# Shaping a minibinder against a DUF3293 protein

A phenylalanine projected from a strand of the target, a DUF3293 domain-containing protein from Methylobacteriaceae, and both helices of a 68-residue minibinder leaned against its ring. All structures and binding effects here were computed rather than measured, with each outcome reflecting a model's assessment of the interface.

Target sequence: MFDVDQNEAAFTFDLDEEDELVTYGVGPCIAIAVVNQTQAWAGLCHYDNVHHRTPDLRGFLSAARQACEPGDAVEVWFGGGDNTDPETADEVNRAREAAQAAVQAYFPLTQQPLWLDAGGAYTVIVSATSADIAFELAPDDWSTGQ

Starting binder: NNPRSYANREKIKEFDEELYQRVKRDYEIAKILEEAAKDSDDFPENVKRLAEQLKKMLEYLEKLKAAQ

Modelled complex:
Amino acid sequence: MFDVDQNEAAFTFDLDEEDELVTYGVGPCIAIAVVNQTQAWAGLCHYDNVHHRTPDLRGFLSAARQACEPGDAVEVWFGGGDNTDPETADEVNRAREAAQAAVQAYFPLTQQPLWLDAGGAYTVIVSATSADIAFELAPDDWSTGQ
Amino acid sequence: NNPRSYANREKIKEFDEELYQRVKRDYEIAKILEEAAKDSDDFPENVKRLAEQLKKMLEYLEKLKAAQ
């Protein structure tokens, strides 16, 4: 798996040695995952839209959209945006809205966004080979019992 | 472990047209992504690495084709 750090984006192909992308700790941040099943590639973006400009998110989406052909089987999922901290909730809510608008500008919205209304964080895994996208709630460490 | 992965190119001894066309397509996609990355500071070097590995694979396959 290739690790996508906060404020990074990456792509991979099913012929790459690391044909999966993973990002951890998507709490208030937003992750966007794209798979193109027809062409067998995947993209993953982990952005802190609270502290970063929206154009970087659109750069990832524009690149992914330009790589697609009409009729390709494309799946897009996005989520995170834990807004349960009142000190940052307004900024996170604006980031959620900006991310949804950005995704919609490049891809049809076929799934509900995976917003963390109850808090927590996702681990996000995408596979170019299987064309799978997984947003999994990060397990609590075994000392916290969540 | 994909035997057709870019890391295994030197294990490929005979030209395979299907693989060649697939690598050509992947290279063109990687070039599109690399060009889009020029307008962003947030893209990691992985797209540049992918394009370089695909170019090497493509050149290797072209040499196999020419040797037929």

That ring belonged to the target's Phe13. With Phe11 and Trp41, it offered a hydrophobic surface, flanked by an acidic target loop (Asp14 to Glu17) and a target helix bearing Ala63 and Ala67. Each trial mutated the working design, meaning the best binder so far.

## 1. L54W

L54W, in the binder's second helix, was predicted to destabilize the complex. Tryptophan rested on the target's Phe13 as leucine had, but binder residues Arg49 and Leu50 lost touch with target Asp16. The bulkier ring may have shifted the helix, outweighing contacts gained elsewhere. Leu54 stayed.

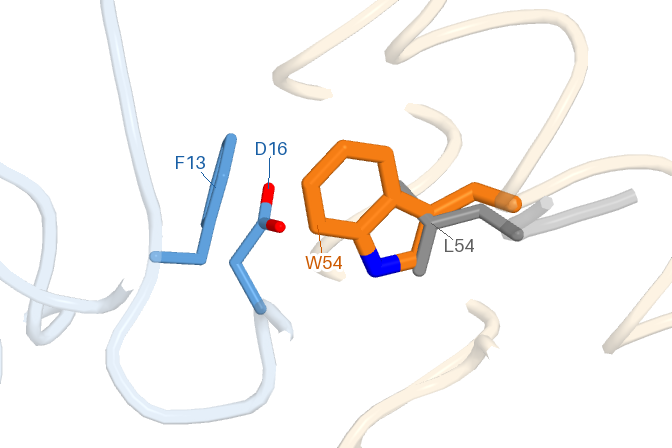
L54W beside target Phe13 and Asp16, with the old side chain gray, the new one orange and target residues blue. Here and below, any dashes link polar atoms that lie close in one sampled model; only those that persist from model to model count as bonds in the text.

## 2. E14V and D42L

With the loop mutations E14V and D42L, predicted affinity increased greatly, and both entered the working design. Binder Asp42 had sat near the target's Asp56, an unfavorable pairing of like charges. Leucine removed that charge, lay against target Asn7, Glu8, Ala9 and Asp56, and formed a backbone hydrogen bond with Ala9. Binder position 14 made no lasting contact in either form, so D42L seemed the likelier cause, though this trial could not separate them.

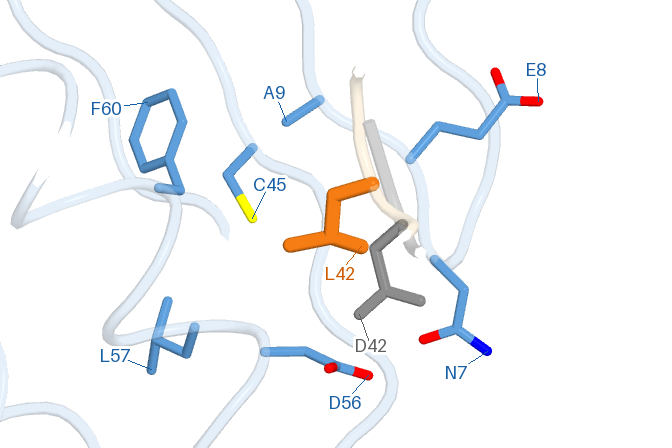
D42L among target Asn7, Glu8, Ala9 and Asp56.

## 3. N46S

The predicted effect of N46S was strongly negative. From the second helix, binder Asn46 had touched target Ala10 and hydrogen-bonded to the backbone of target Phe11. Serine only grazed the strand, probably because it was too short to make that bond. Asparagine was kept.

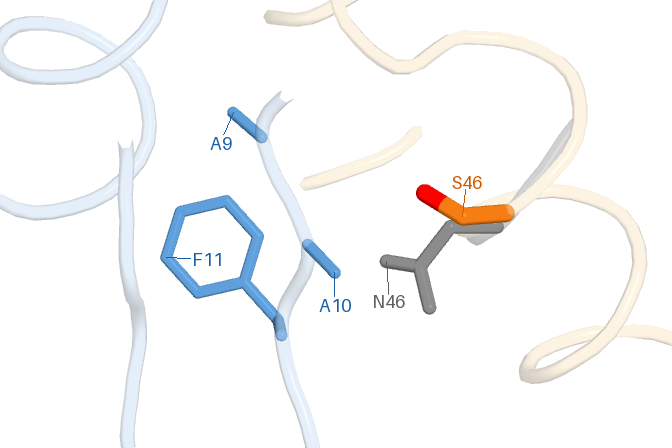
N46S beside target Ala9, Ala10 and Phe11.

## 4. D26N and L50F

Combining D26N and L50F made the design much less likely to bind, by the model. In the first helix, Asn26 escaped the like charge of target Asp14 and bonded to the backbone of target Gln39, but left Phe13. In the second, Phe50 added target Thr12 to leucine's contacts. Meanwhile, binder Phe43 parted from target Ala63. Disturbed packing may have outweighed the gains, and neither mutation was kept.

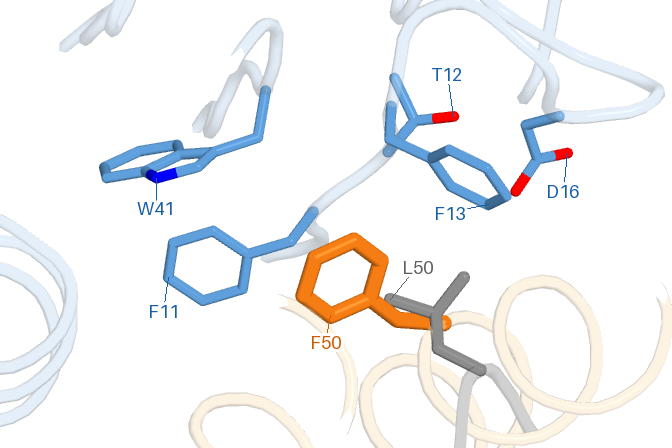
L50F against target Phe11, Thr12 and Phe13.

## 5. R25Q and A30Y

R25Q and A30Y, both in the first helix, sharply decreased predicted affinity and were dropped. Gln25 lost arginine's hydrogen bond to the backbone of target Gln39. Tyr30 merely brushed target Phe13, where alanine had nestled, suggesting that a large side chain fitted poorly there. Either mutation could have caused the decline.

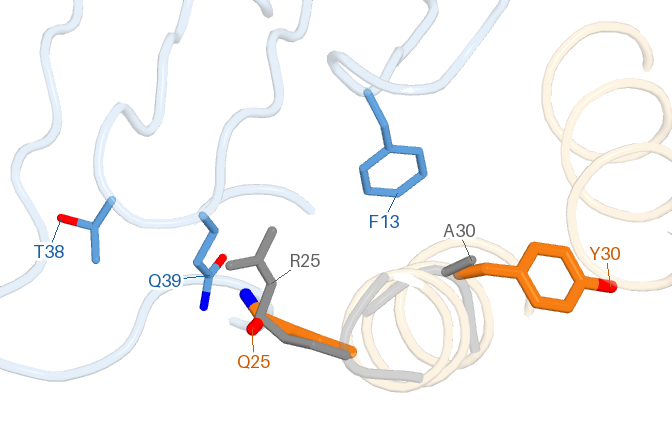
R25Q and A30Y near target Phe13 and Gln39.

## 6. L42G

L42G was predicted to destabilize the complex severely, so leucine remained. Glycine preserved the loop's backbone hydrogen bond with target Ala9 but gave up the packing against target Asn7, Glu8, Ala9 and Asp56. Being uncharged was evidently insufficient here: leucine's bulk appeared to matter, and glycine may also have loosened the loop.

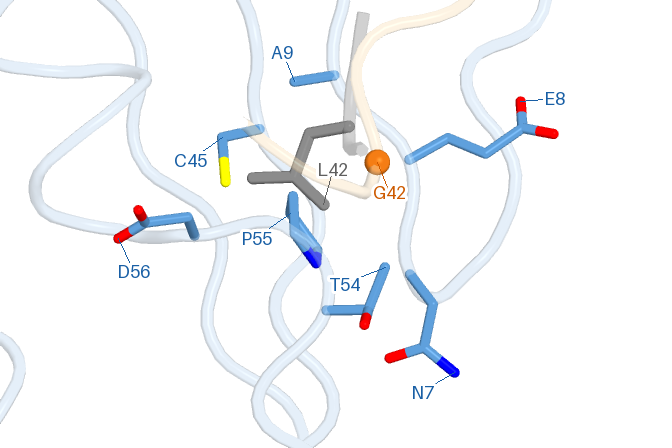
L42G with target Asn7, Glu8, Ala9 and Asp56.

## 7. A30L and L50I

The helix mutations A30L and L50I had a negative predicted effect and were set aside. Leu30, like tyrosine before it, scarcely reached target Phe13. Ile50 held Phe13 but lost target Phe11. Isoleucine branches closer to the backbone than leucine, which may have kept it from spanning both rings, although its share of the loss was not isolated.

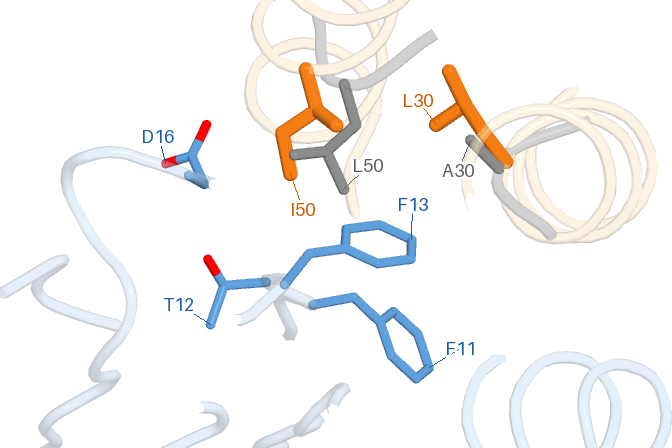
A30L and L50I around target Phe11 and Phe13.

## 8. N2R and Y6L

Predicted affinity decreased with N2R and Y6L, in the binder's N-terminal loop. Arg2 hydrogen-bonded to the backbone of target Asp14 and Asp16, whereas asparagine had only skimmed that loop. Leu6 retained tyrosine's backbone bond with target Leu15 but no longer lay against Asp16. Losing the ring may have cost more than the new bonds repaid. The working design stood.

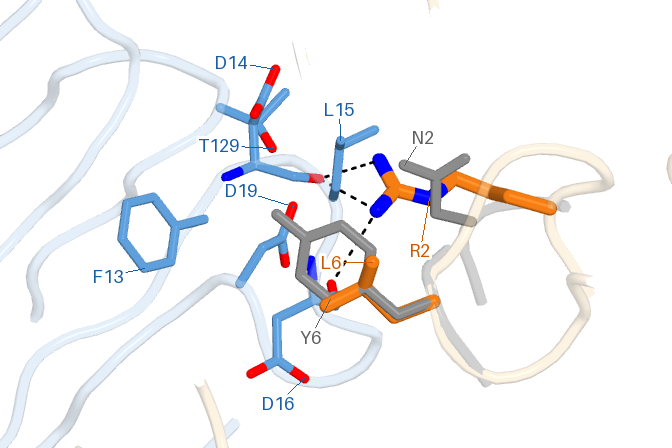
N2R and Y6L along target Asp14, Leu15 and Asp16.

## 9. Y6F and L50P

By the model, Y6F with L50P left the design far less likely to bind, and both were discarded. Phe6 still touched target Leu15 and Asp16 but lacked the backbone bond to Leu15. Pro50 lost target Phe11, as did the hydrogen bond from binder Asn46. Proline has no backbone amide hydrogen and plausibly distorted the second helix, though Y6F may have contributed.

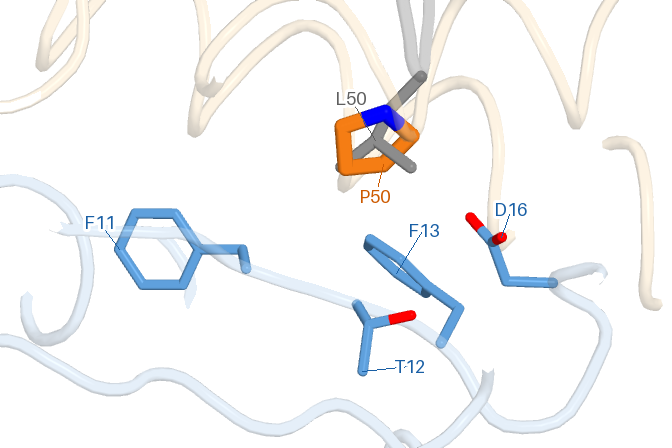
L50P beside target Phe11, Thr12 and Phe13.

## 10. S5D and Y6W

S5D and Y6W together had a strongly negative predicted effect. Serine had lightly touched the target's acidic loop, and Asp5 now brought a like charge near its Glu17. Trp6 kept none of tyrosine's steady contacts, and binder Arg49 lost its salt bridge to target Asp16. Repulsion, excess bulk or both may have dislodged the binder's loop. Neither mutation was retained.

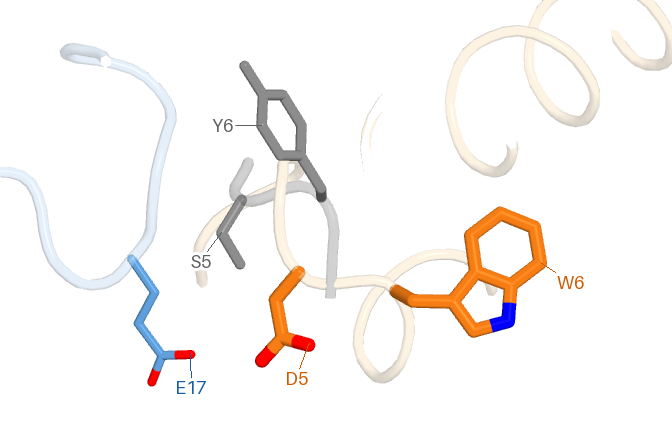
S5D and Y6W near target Glu17, with the old binder superimposed on the new pose.

## 11. R22K

R22K, in the first helix, was predicted to stabilize the complex and joined the working design. Like arginine, lysine formed a salt bridge with target Asp14 and rested on target Leu15. Elsewhere, binder Arg25 let go of target Gln39, and binder Leu33 of target Ala67. These contacts did not explain the improvement.

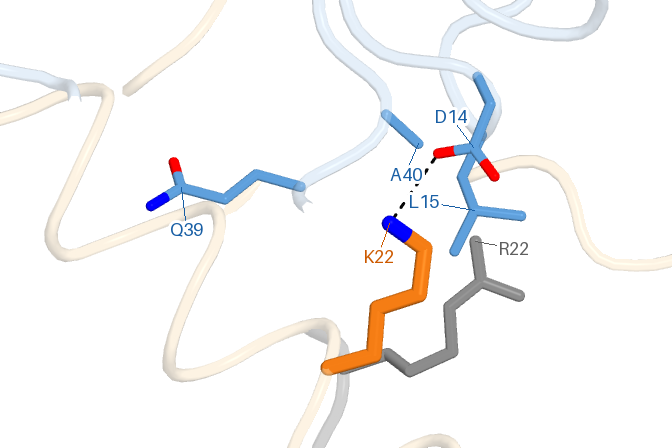
R22K beside target Asp14 and Leu15.

## 12. D26Q and L33E

The first-helix pair D26Q and L33E brought a large decrease in predicted affinity and was rejected. Gln26 stayed on target Phe13 and added hydrogen bonds to target Asp14 and the Gln39 backbone. Glu33 kept target Phe11 but lost Ala63. Placing a carboxylate on a nonpolar surface strips it of water, a plausible cause, though neither mutation was tested alone.

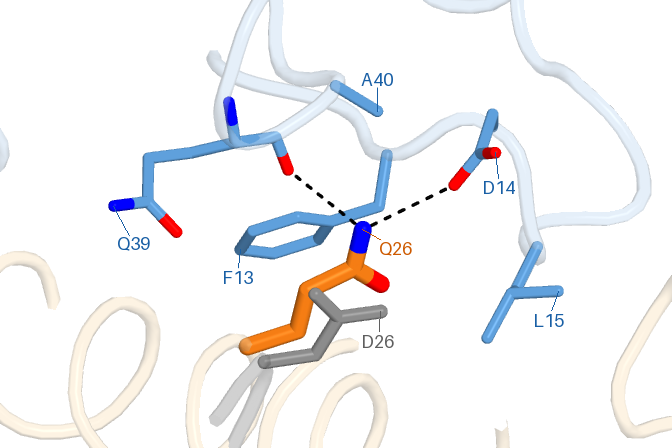
D26Q among target Phe13, Asp14 and Gln39.

## 13. R25K

R25K left predicted affinity essentially unchanged. Binder Arg25 had no stable partner by then, whereas lysine reached from the first helix to form a salt bridge with target Glu69. Surface salt bridges often yield little because water competes for both charges, which may have applied here. The working design kept arginine.

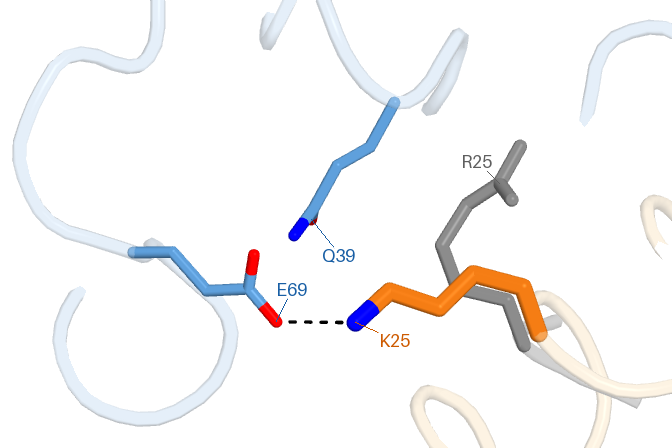
R25K near target Gln39 and Glu69.

## 14. K11D and L42E

The loop mutations K11D and L42E were predicted to destabilize the complex greatly and were not carried forward. Binder position 11 had no persistent target contact before or after. Glu42 lost the target strand, including the backbone bond with Ala9, and lay against target Asp56 instead. As with the original aspartate, an acid seemed ill suited here, although K11D could not be excluded as a cause.

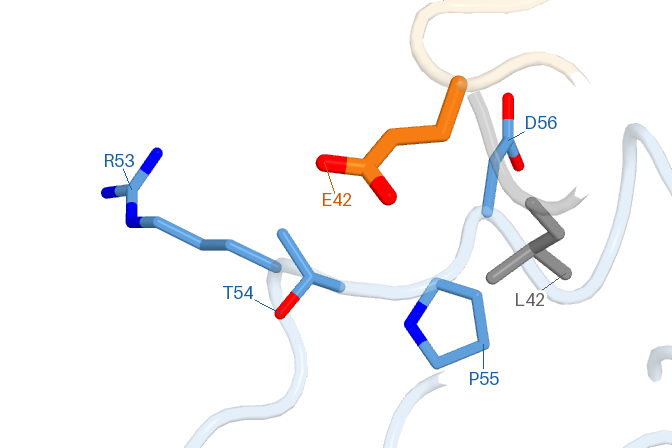
L42E near target Arg53 and Asp56, with the old binder superimposed on the new pose.

## 15. R25K and L54I

R25K with L54I had a positive predicted effect, and both passed into the working design. Lys25 again paired with target Glu69, while Ile54 touched target Phe13 as leucine had. Binder Leu33 gained target Phe13 and Ala67, and binder Ala30 left Phe13. Since R25K alone had been neutral, the gain probably required L54I, by itself or together with lysine, perhaps through repacking around the ring.

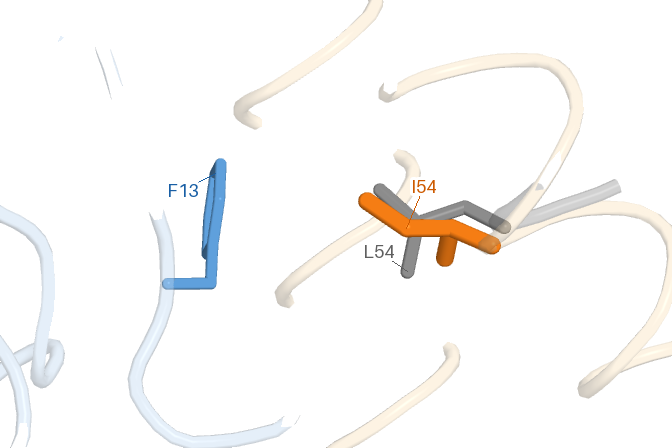
L54I against target Phe13.

## 16. K25R and N46R

With K25R and N46R, the model judged the design less likely to bind, so neither was adopted. Arg25 lost the salt bridge to target Glu69. Arg46 reached target Phe2, Thr12, Asp16 and Glu18 but abandoned asparagine's bond to the Phe11 backbone. It also paired with Asp16 as binder Arg49 lost that partner, so its new contacts may have displaced more useful ones.

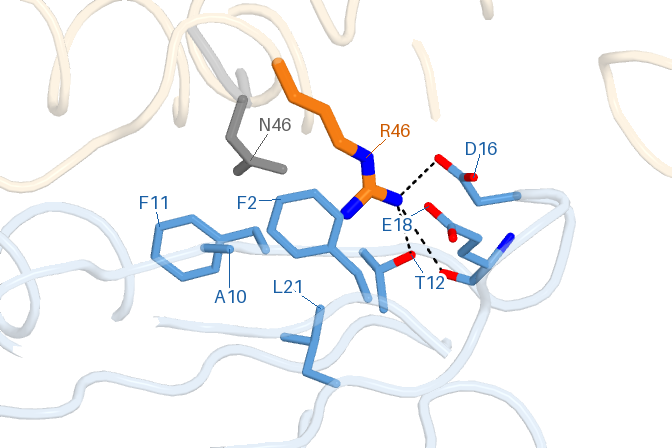
N46R among target Phe2, Phe11, Thr12, Asp16 and Glu18.

## 17. Y6N and K22R

Predicted affinity decreased steeply with Y6N and K22R, and the working design was unchanged. Binder Tyr6 had covered target Phe13, Leu15 and Asp16, but the small, polar asparagine found no steady hold. Arg22 kept lysine's contacts yet reversed an earlier gain, so both mutations may have contributed.

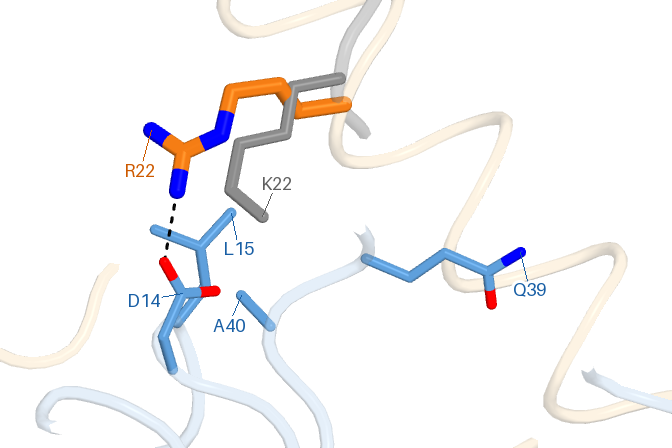
K22R beside target Asp14 and Leu15.

## The resulting design

The best design carried E14V, R22K, R25K, D42L and L54I. By the model, it was far more likely to bind than the starting binder, and its interface was predicted with confidence.

Final binder: NNPRSYANREKIKVFDEELYQKVKKDYEIAKILEEAAKDSDLFPENVKRLAEQIKKMLEYLEKLKAAQ

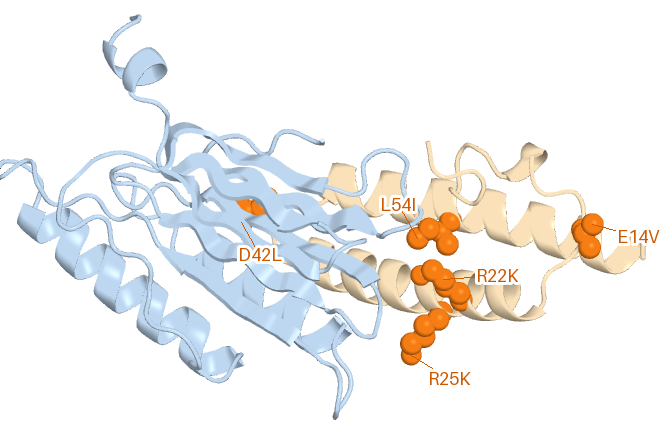
The whole final complex, with the target pale blue, the binder pale orange and the side chains that differ from the start as orange spheres.

## What this target wanted from a binder

The predictions favored closely fitted hydrophobic side chains over the target's Phe11 and Phe13, supplied by binder Ile29, Leu33, Phe43, Leu50 and Ile54, with a small alanine at position 30. Phe43 was never mutated, but many unfavorable variants lost its contact with target Ala63. Along the target's strand, single mutations gave the clearest support to binder Leu42, for nonpolar bulk, and Asn46, for an amide that reached the target's backbone.

At the target's acidic loop, the predictions favored binder Tyr6 for packing, with Lys22 and Arg49 supplying opposite charges. Binder Lys25 added a salt bridge but no evident benefit alone.

The model disfavored glycine at binder position 42, serine at 46 and tryptophan at 54. Paired mutations argued, less conclusively, against acids at 5, 33 and 42, bulk at 30, and replacing Tyr6 or Leu50. New hydrogen bonds generally failed to raise predicted affinity when established packing was lost along the way.